Reshaping a minibinder against ClpS

A methionine sits near the start of a helix on ClpS, with aspartates on one side of it and a hydrophobic stretch of a second helix on the other. This patch of the ATP-dependent Clp protease adapter protein, from an unclassified Candidatus Pelagibacter, was the target for an 87-residue helical minibinder. Nothing was measured at the bench; all structures and binding effects are computed predictions.

Target sequence: MNNLLKLPKNIRKKKINAPKKIALYLLNDDFTSMDFVVKILIMYFNKHNHEAEKLMIKVHTYGKALCGIYSLDIGITKRNAVNKYSRDNSYPLKCISKKI

Starting binder: MKKKTSKEIRKLLKKLKKYKAKFEYLIERFNKNKTNERILKRMKEYERYVESSKSNEESKLLFAELGLKFYKKRLRRLKKLIKEEEK

A model of the two together, with the target as the first chain:
Amino acid sequence: MNNLLKLPKNIRKKKINAPKKIALYLLNDDFTSMDFVVKILIMYFNKHNHEAEKLMIKVHTYGKALCGIYSLDIGITKRNAVNKYSRDNSYPLKCISKKI
Amino acid sequence: MKKKTSKEIRKLLKKLKKYKAKFEYLIERFNKNKTNERILKRMKEYERYVESSKSNEESKLLFAELGLKFYKKRLRRLKKLIKEEEK
Repeated sequence: MNNLLKLPKNIRKKKINAPKKIALYLLNDDFTSMDFVVKILIMYFNKHNHEAEKLMIKVHTYGKALCGIYSLDIGITKRNAVNKYSRDNSYPLKCISKKI
Repeated sequence: MKKKTSKEIRKLLKKLKKYKAKFEYLIERFNKNKTNERILKRMKEYERYVESSKSNEESKLLFAELGLKFYKKRLRRLKKLIKEEEK
């Protein structure tokens, strides 16, 4: 009897849920400089200066702003890199991710 | 319409400068530290964005209003801390 033929299809449910894209957001805080937020948006999210300033304003106005949508692997790497860079510069700026 | 908005921006900017001057005076004499210097830097950034020739009037007004809320919050907290240390 070959037990491989009895593998439940339930194990495949994660494969049926194809890799999702994730959205990255920057969260507002009282201590991170506005110039640093603009720098992050340019360096890590490929925004031009005017776009970056508009997004920085949205962070302050709405408490967070959508910075981009990425594949899971790229998005997680980028989220972690932004957070590490922020801490290395002694800022509490937080980038979060949400599955779409 | 534009003249009214510019007058309101100038009025708010005067308030921003007044509150920042008070905050700067207090931190220099009573509570200078890294955290308060970061707050002062952010106050200066609000004013720079309000004063920028590249910003449209809607953005300037928004920054002035957000800035005023931020300055009042941080000034109130600083005054409270100073008063508690005098006890």

In the starting model, the binder's second and third helices faced the site. Binder Glu45, Tyr46, Tyr49 and Phe63 surrounded that methionine, target Met34, while binder Lys73 and Arg74 formed salt bridges with target Asp30. Each step mutated the working design, meaning the best binder so far.

Glu45Lys, in the second helix, weakened predicted binding. The glutamate had lain against target Ser33 and Met34 and hydrogen-bonded to the backbone of Met34 and Asp35. Lysine might seem a better neighbour for an aspartate, but it cannot accept hydrogen bonds from backbone amides, which may be why the variant had no reliable placement.

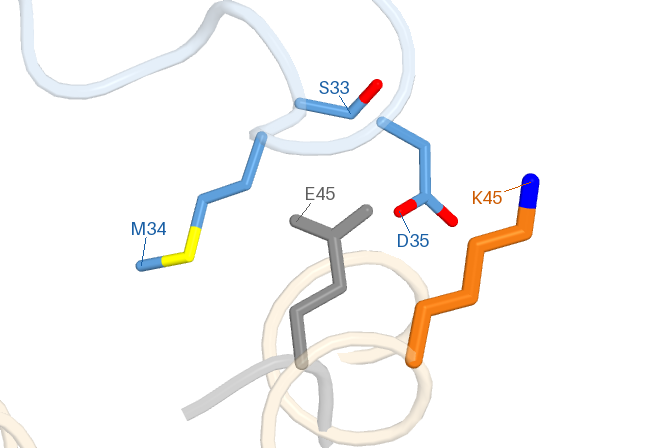
Glu45Lys overlaid on the earlier pose, with the old side chain gray, the new one orange, and target Ser33, Met34 and Asp35 blue. The close-ups each come from a single predicted structure, whose polar contacts are dashed; the text goes by what most predictions agree on, which may be fewer bonds.

Lys17Arg, in the first helix, made predicted binding stronger and entered the working design. Neither side chain made lasting contact with the target, so the contacts do not explain the gain.

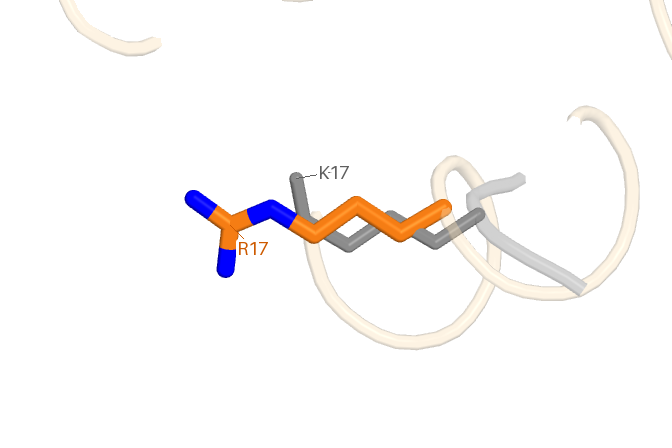
Lys17Arg, with no target residue near enough to draw.

Thr35Trp, Arg42Met, Glu45Arg and Arg74Ala together were far inferior by the score. Binder Thr35 had touched target Phe31, and the other three had made polar links to target Asp29, Asp30, Ser33, Met34 and His60. Losing those links could explain the uncertain docking, though no single mutation can be blamed.

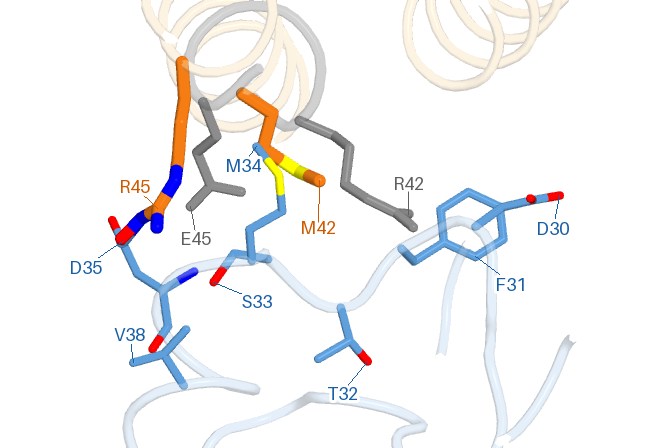
Arg42Met and Glu45Arg beside target Asp30 through Asp35 and Val38.

With Phe63Ile, in the third helix, predicted binding was much weaker. The ring had rested on target Met34, Met56 and Ile57. With its neighbours unchanged, the shorter, branched isoleucine probably could not cover the same hydrophobic surface.

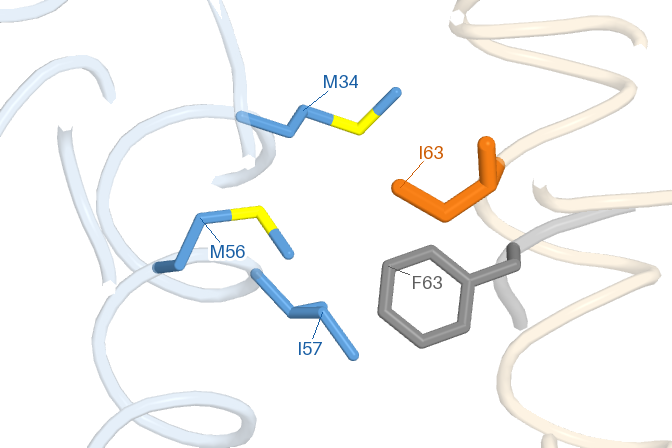
Phe63Ile with target Met34, Met56 and Ile57.

The score rated Glu51Ala far inferior. This second-helix glutamate had no persistent target partner, yet the variant could not be placed with confidence. The contacts offer no reason.

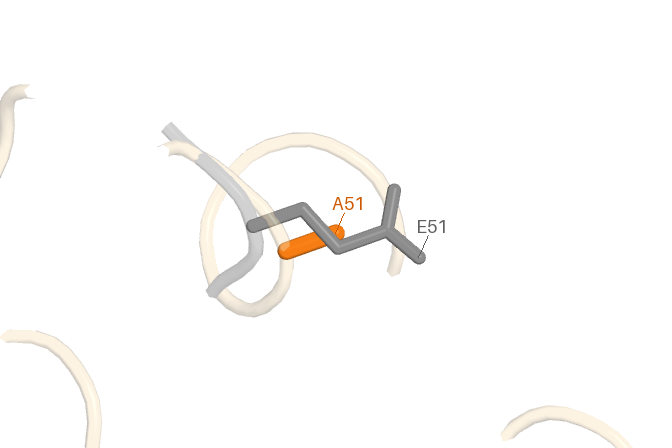
Glu51Ala, with no target residue in drawing range.

Combining Asn31Lys, Ile39Val, Tyr49Phe and Phe70Tyr gave weaker predicted binding. In the binder, loop residue Asn31 had no steady partner, Ile39 had met target Phe31, and Phe70 had met target Asp30. Binder Tyr49 had touched target Met34, Glu53 and Met56 and hydrogen-bonded to Asp35. The variant's position was uncertain, and this step could not separate the four effects.

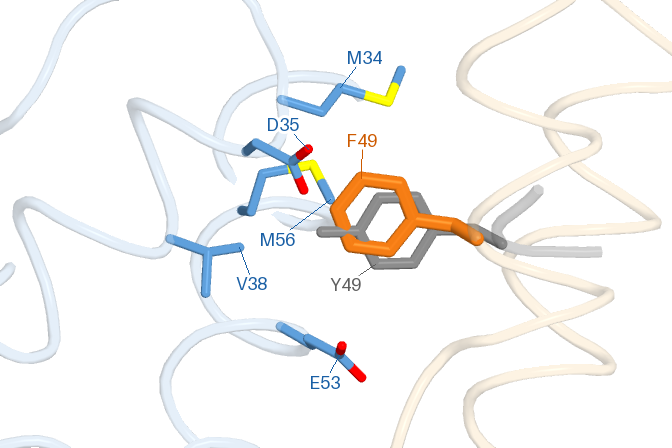
Tyr49Phe among target Met34, Asp35, Val38, Glu53 and Met56.

Tyr49Phe alone made predicted binding much weaker. Phenylalanine keeps the ring but lacks the hydroxyl, which suggests that this working design depended on its hydrogen bond to target Asp35.

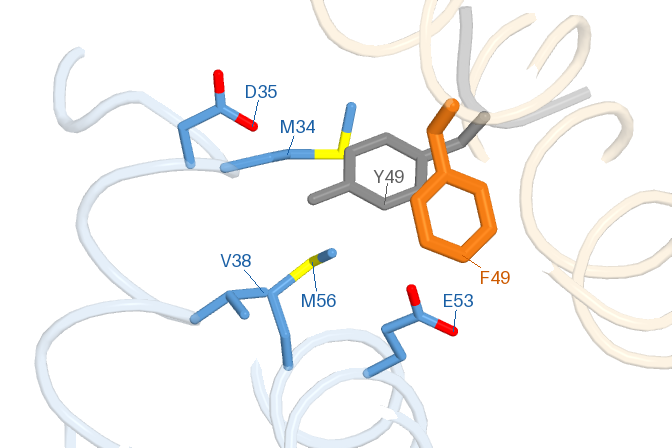
The single Tyr49Phe mutation near target Met34, Asp35, Glu53 and Met56.

Lys73Val proved far inferior by the score. Valine cannot reproduce the lysine's salt bridge with target Asp30, and it is also less suited to a helix. Either might have unsettled the modelled complex.

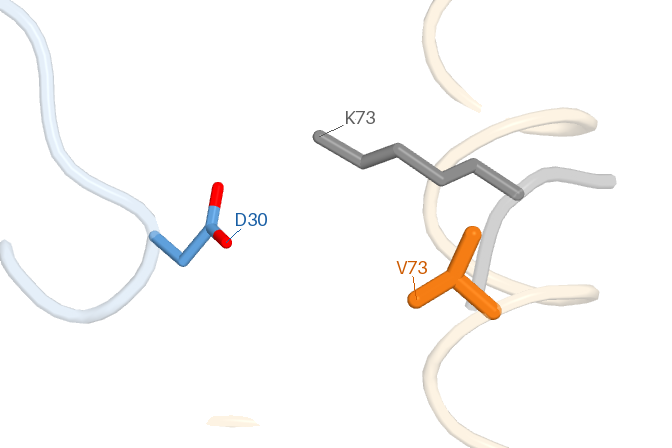
Lys73Val opposite target Asp30.

Tyr46Met, Tyr49Phe, Ser52Arg and Phe63Ile together made predicted binding much stronger, and all four joined the working design. Where binder Tyr46 had touched only target Met34, the flexible methionine also reached target Ile57 and His60. Binder Phe49 kept the old ring's packing partners and added target Val38. The hydrogen bond to target Asp35 was gone, but binder Arg52, replacing a serine with no steady contact, formed a salt bridge to that aspartate. Binder Ile63 left target Met34 and Met56 and lay against Glu53 and Ile57.

The whole binder shifted as well. Its Thr35 and Ile39 released target Phe31, its Arg38 traded a hydrogen bond to the backbone of target Ser90 for contact with target Asp30 and Phe31, and its Ser53 gained a hydrogen bond to target Glu53. Two mutations that had been very costly alone were thus accommodated in company. Plausibly Arg52 took over from the lost hydroxyl while Met46 covered surface vacated by Phe63, but neither was tested separately.

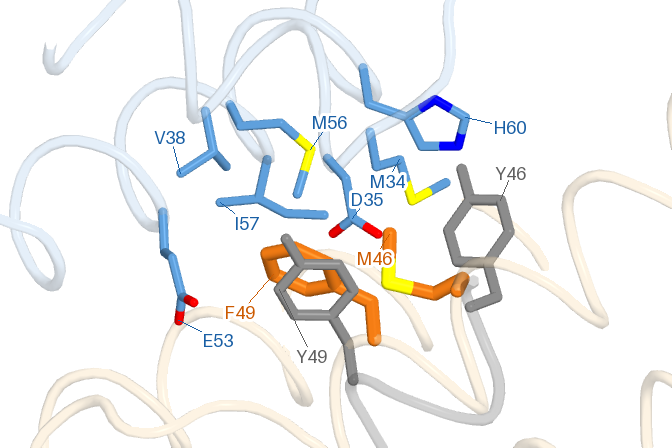
Tyr49Phe and Tyr46Met with target Met34, Asp35, Val38, Glu53, Met56, Ile57 and His60.

Arg42Lys, Ser55Ala, Ser59Thr and Leu62Glu yielded a variant far inferior by the score to the new working design. Binder Arg42 had hydrogen-bonded to the backbone of target Asp29 and Thr32, and binder Ser55 to target Glu53, while the other two touched target Lys54. Lysine bridges backbone groups less readily than arginine, and alanine has no hydroxyl, so lost hydrogen bonds are a possible cause.

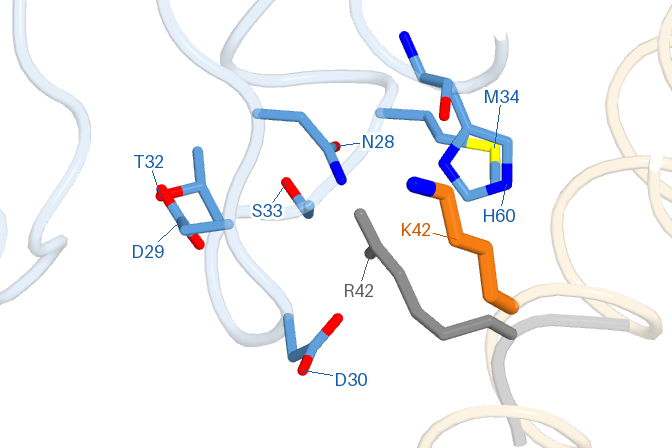
Arg42Lys overlaid on the earlier pose near target Asp29, Asp30, Thr32 and His60.

After Glu45His, Met46Ile, Ser59Tyr and Leu66Met, predicted binding was much weaker. The original residues had held the backbone of target Met34 and packed along target Lys54, Ile57 and His60. Losing the carboxylate or crowding that surface with tyrosine could have hurt, but no dependable complex emerged to show which.

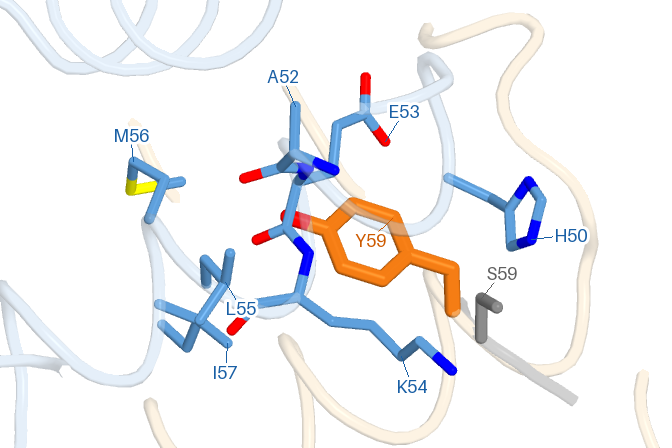
Ser59Tyr overlaid on the earlier pose near target His50, Glu53, Lys54 and Ile57.

Arg38Tyr, Phe49Arg, Ser53Asn and Ser55His came out far inferior by the score. The set put a charge where the binder's ring had met target Met34, Val38 and Met56, probably a poor match. It also replaced both serines bonded to target Glu53 and the arginine lying on target Asp30 and Phe31, so the cause may have been shared.

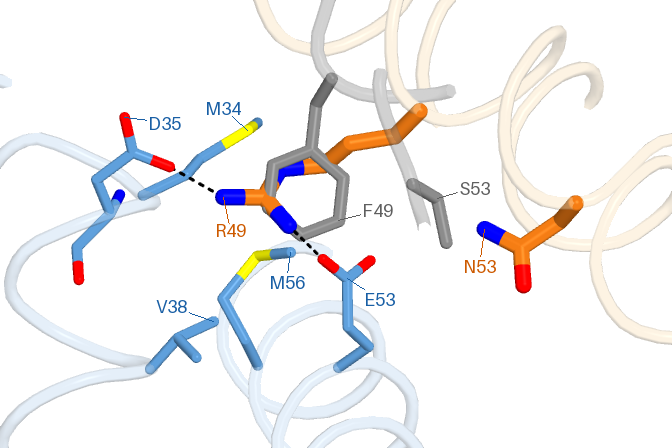
Phe49Arg and Ser53Asn with target Met34, Asp35, Val38, Glu53 and Met56.

Lys60Tyr greatly weakened predicted binding. This third-helix lysine had no consistent contact with the target, leaving the loss unexplained.

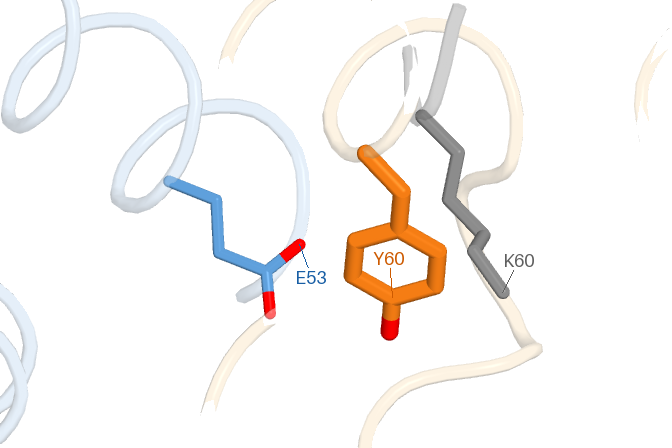
Lys60Tyr near target Glu53.

A step with Glu45Val, Ser55Gln, Ile63Lys and Tyr71His was far inferior by the score. Valine could not keep the side-chain hydrogen bond to the backbone of target Met34, and lysine introduced charge at a position facing target Ile57. The replaced serine and tyrosine had bonded to target Glu53 and His60, respectively. Any of these changes might have contributed.

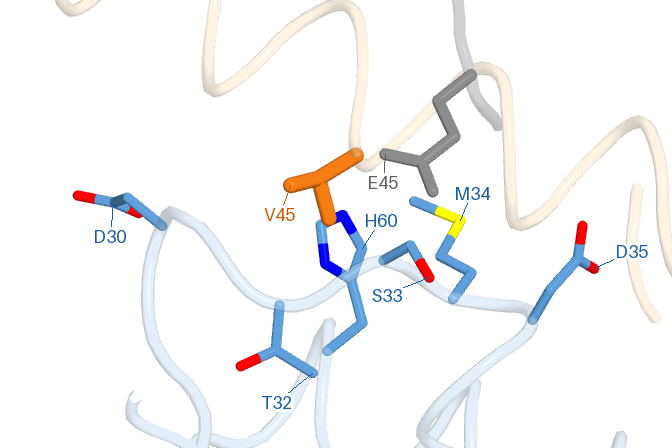
Glu45Val overlaid on the earlier pose near target Ser33, Met34 and Asp35.

Leu62Glu left predicted binding weaker. Like the leucine, the glutamate lay against target Lys54, and it added a salt bridge, but binder Ser59 lost contact with that lysine. A surface salt bridge competes with water and may not have repaid the lost packing.

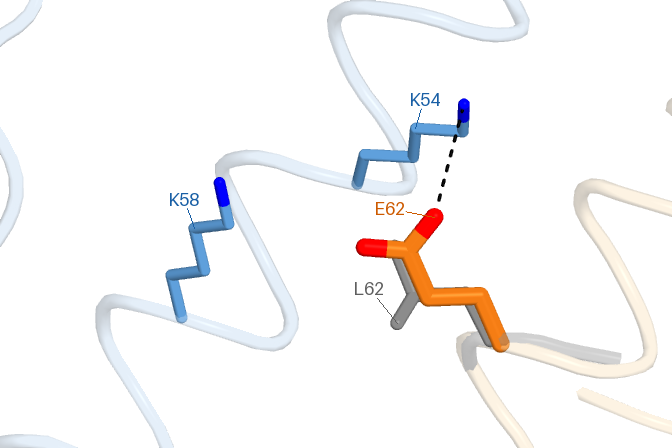
Leu62Glu with target Lys54 and Lys58.

With Arg76Lys, predicted binding was essentially unchanged, and the working design kept its arginine. The swap preserved the charge at a position where neither residue steadily engaged the target.

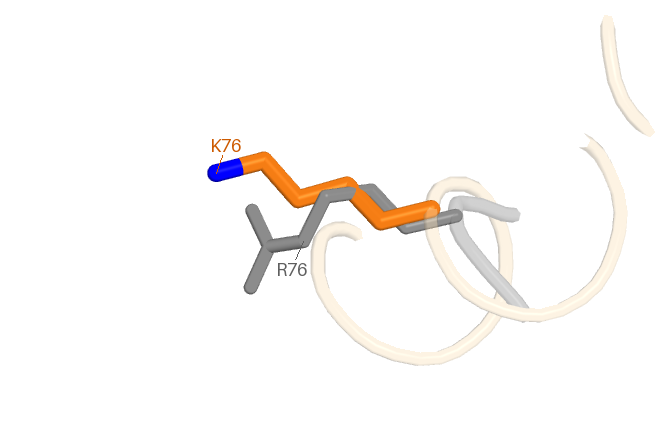
Arg76Lys, with no target residue close enough to show.

Arg38Lys, Glu45Met, Phe49Leu and Leu66Asn produced much weaker predicted binding. They altered the contact with target Asp30 and Phe31, removed the carboxylate and ring beside target Met34, and set a polar group opposite target Ile57. Poorer packing and lost hydrogen bonding probably combined, although the variant's placement was too uncertain to tell.

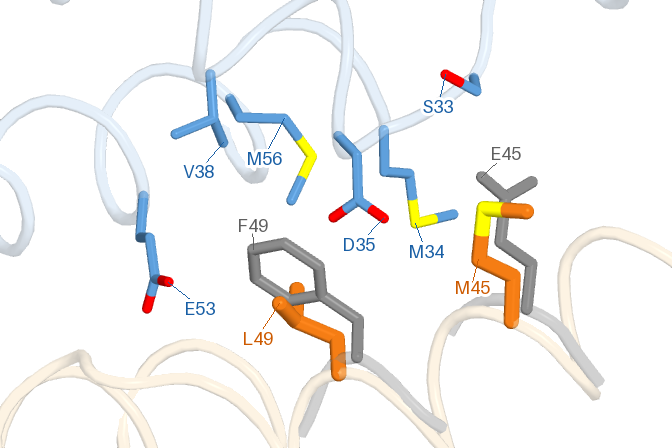
Phe49Leu and Glu45Met overlaid on the earlier pose near target Met34, Asp35, Val38 and Met56.

The best design overall carried Lys17Arg, Tyr46Met, Tyr49Phe, Ser52Arg and Phe63Ile. Its predicted binding was much stronger than that of the starting binder, and its interface was modelled with confidence.

Final binder: MKKKTSKEIRKLLKKLRKYKAKFEYLIERFNKNKTNERILKRMKEMERFVERSKSNEESKLLIAELGLKFYKKRLRRLKKLIKEEEK

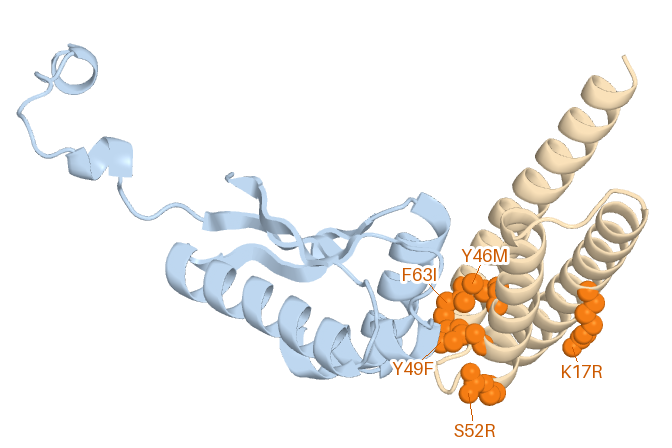
The final complex, with the target pale blue, the binder pale orange and the mutated side chains as orange spheres.

Against this target, the predictions favor hydrophobic cover for target Met34, Val38, Met56 and Ile57, supplied by binder Met46, Phe49, Ile63 and Leu66. Around it they favor matched polar groups on the binder: Glu45 and Arg42 for the target's backbone, Arg52 for target Asp35, serines at 53 and 55 for target Glu53, and Tyr71 for target His60. Most of these were changed only in groups, so their individual worth is inferred.

The predictions argue against replacing binder Glu45, placing charge at binder positions 49, 62 or 63, or leaving target Asp35 without a partner. They also favor judging neighbouring mutations together, since Phe49 and Ile63 were accepted only alongside Met46 and Arg52, and checking even positions without steady contacts, such as binder Glu51 and Lys60.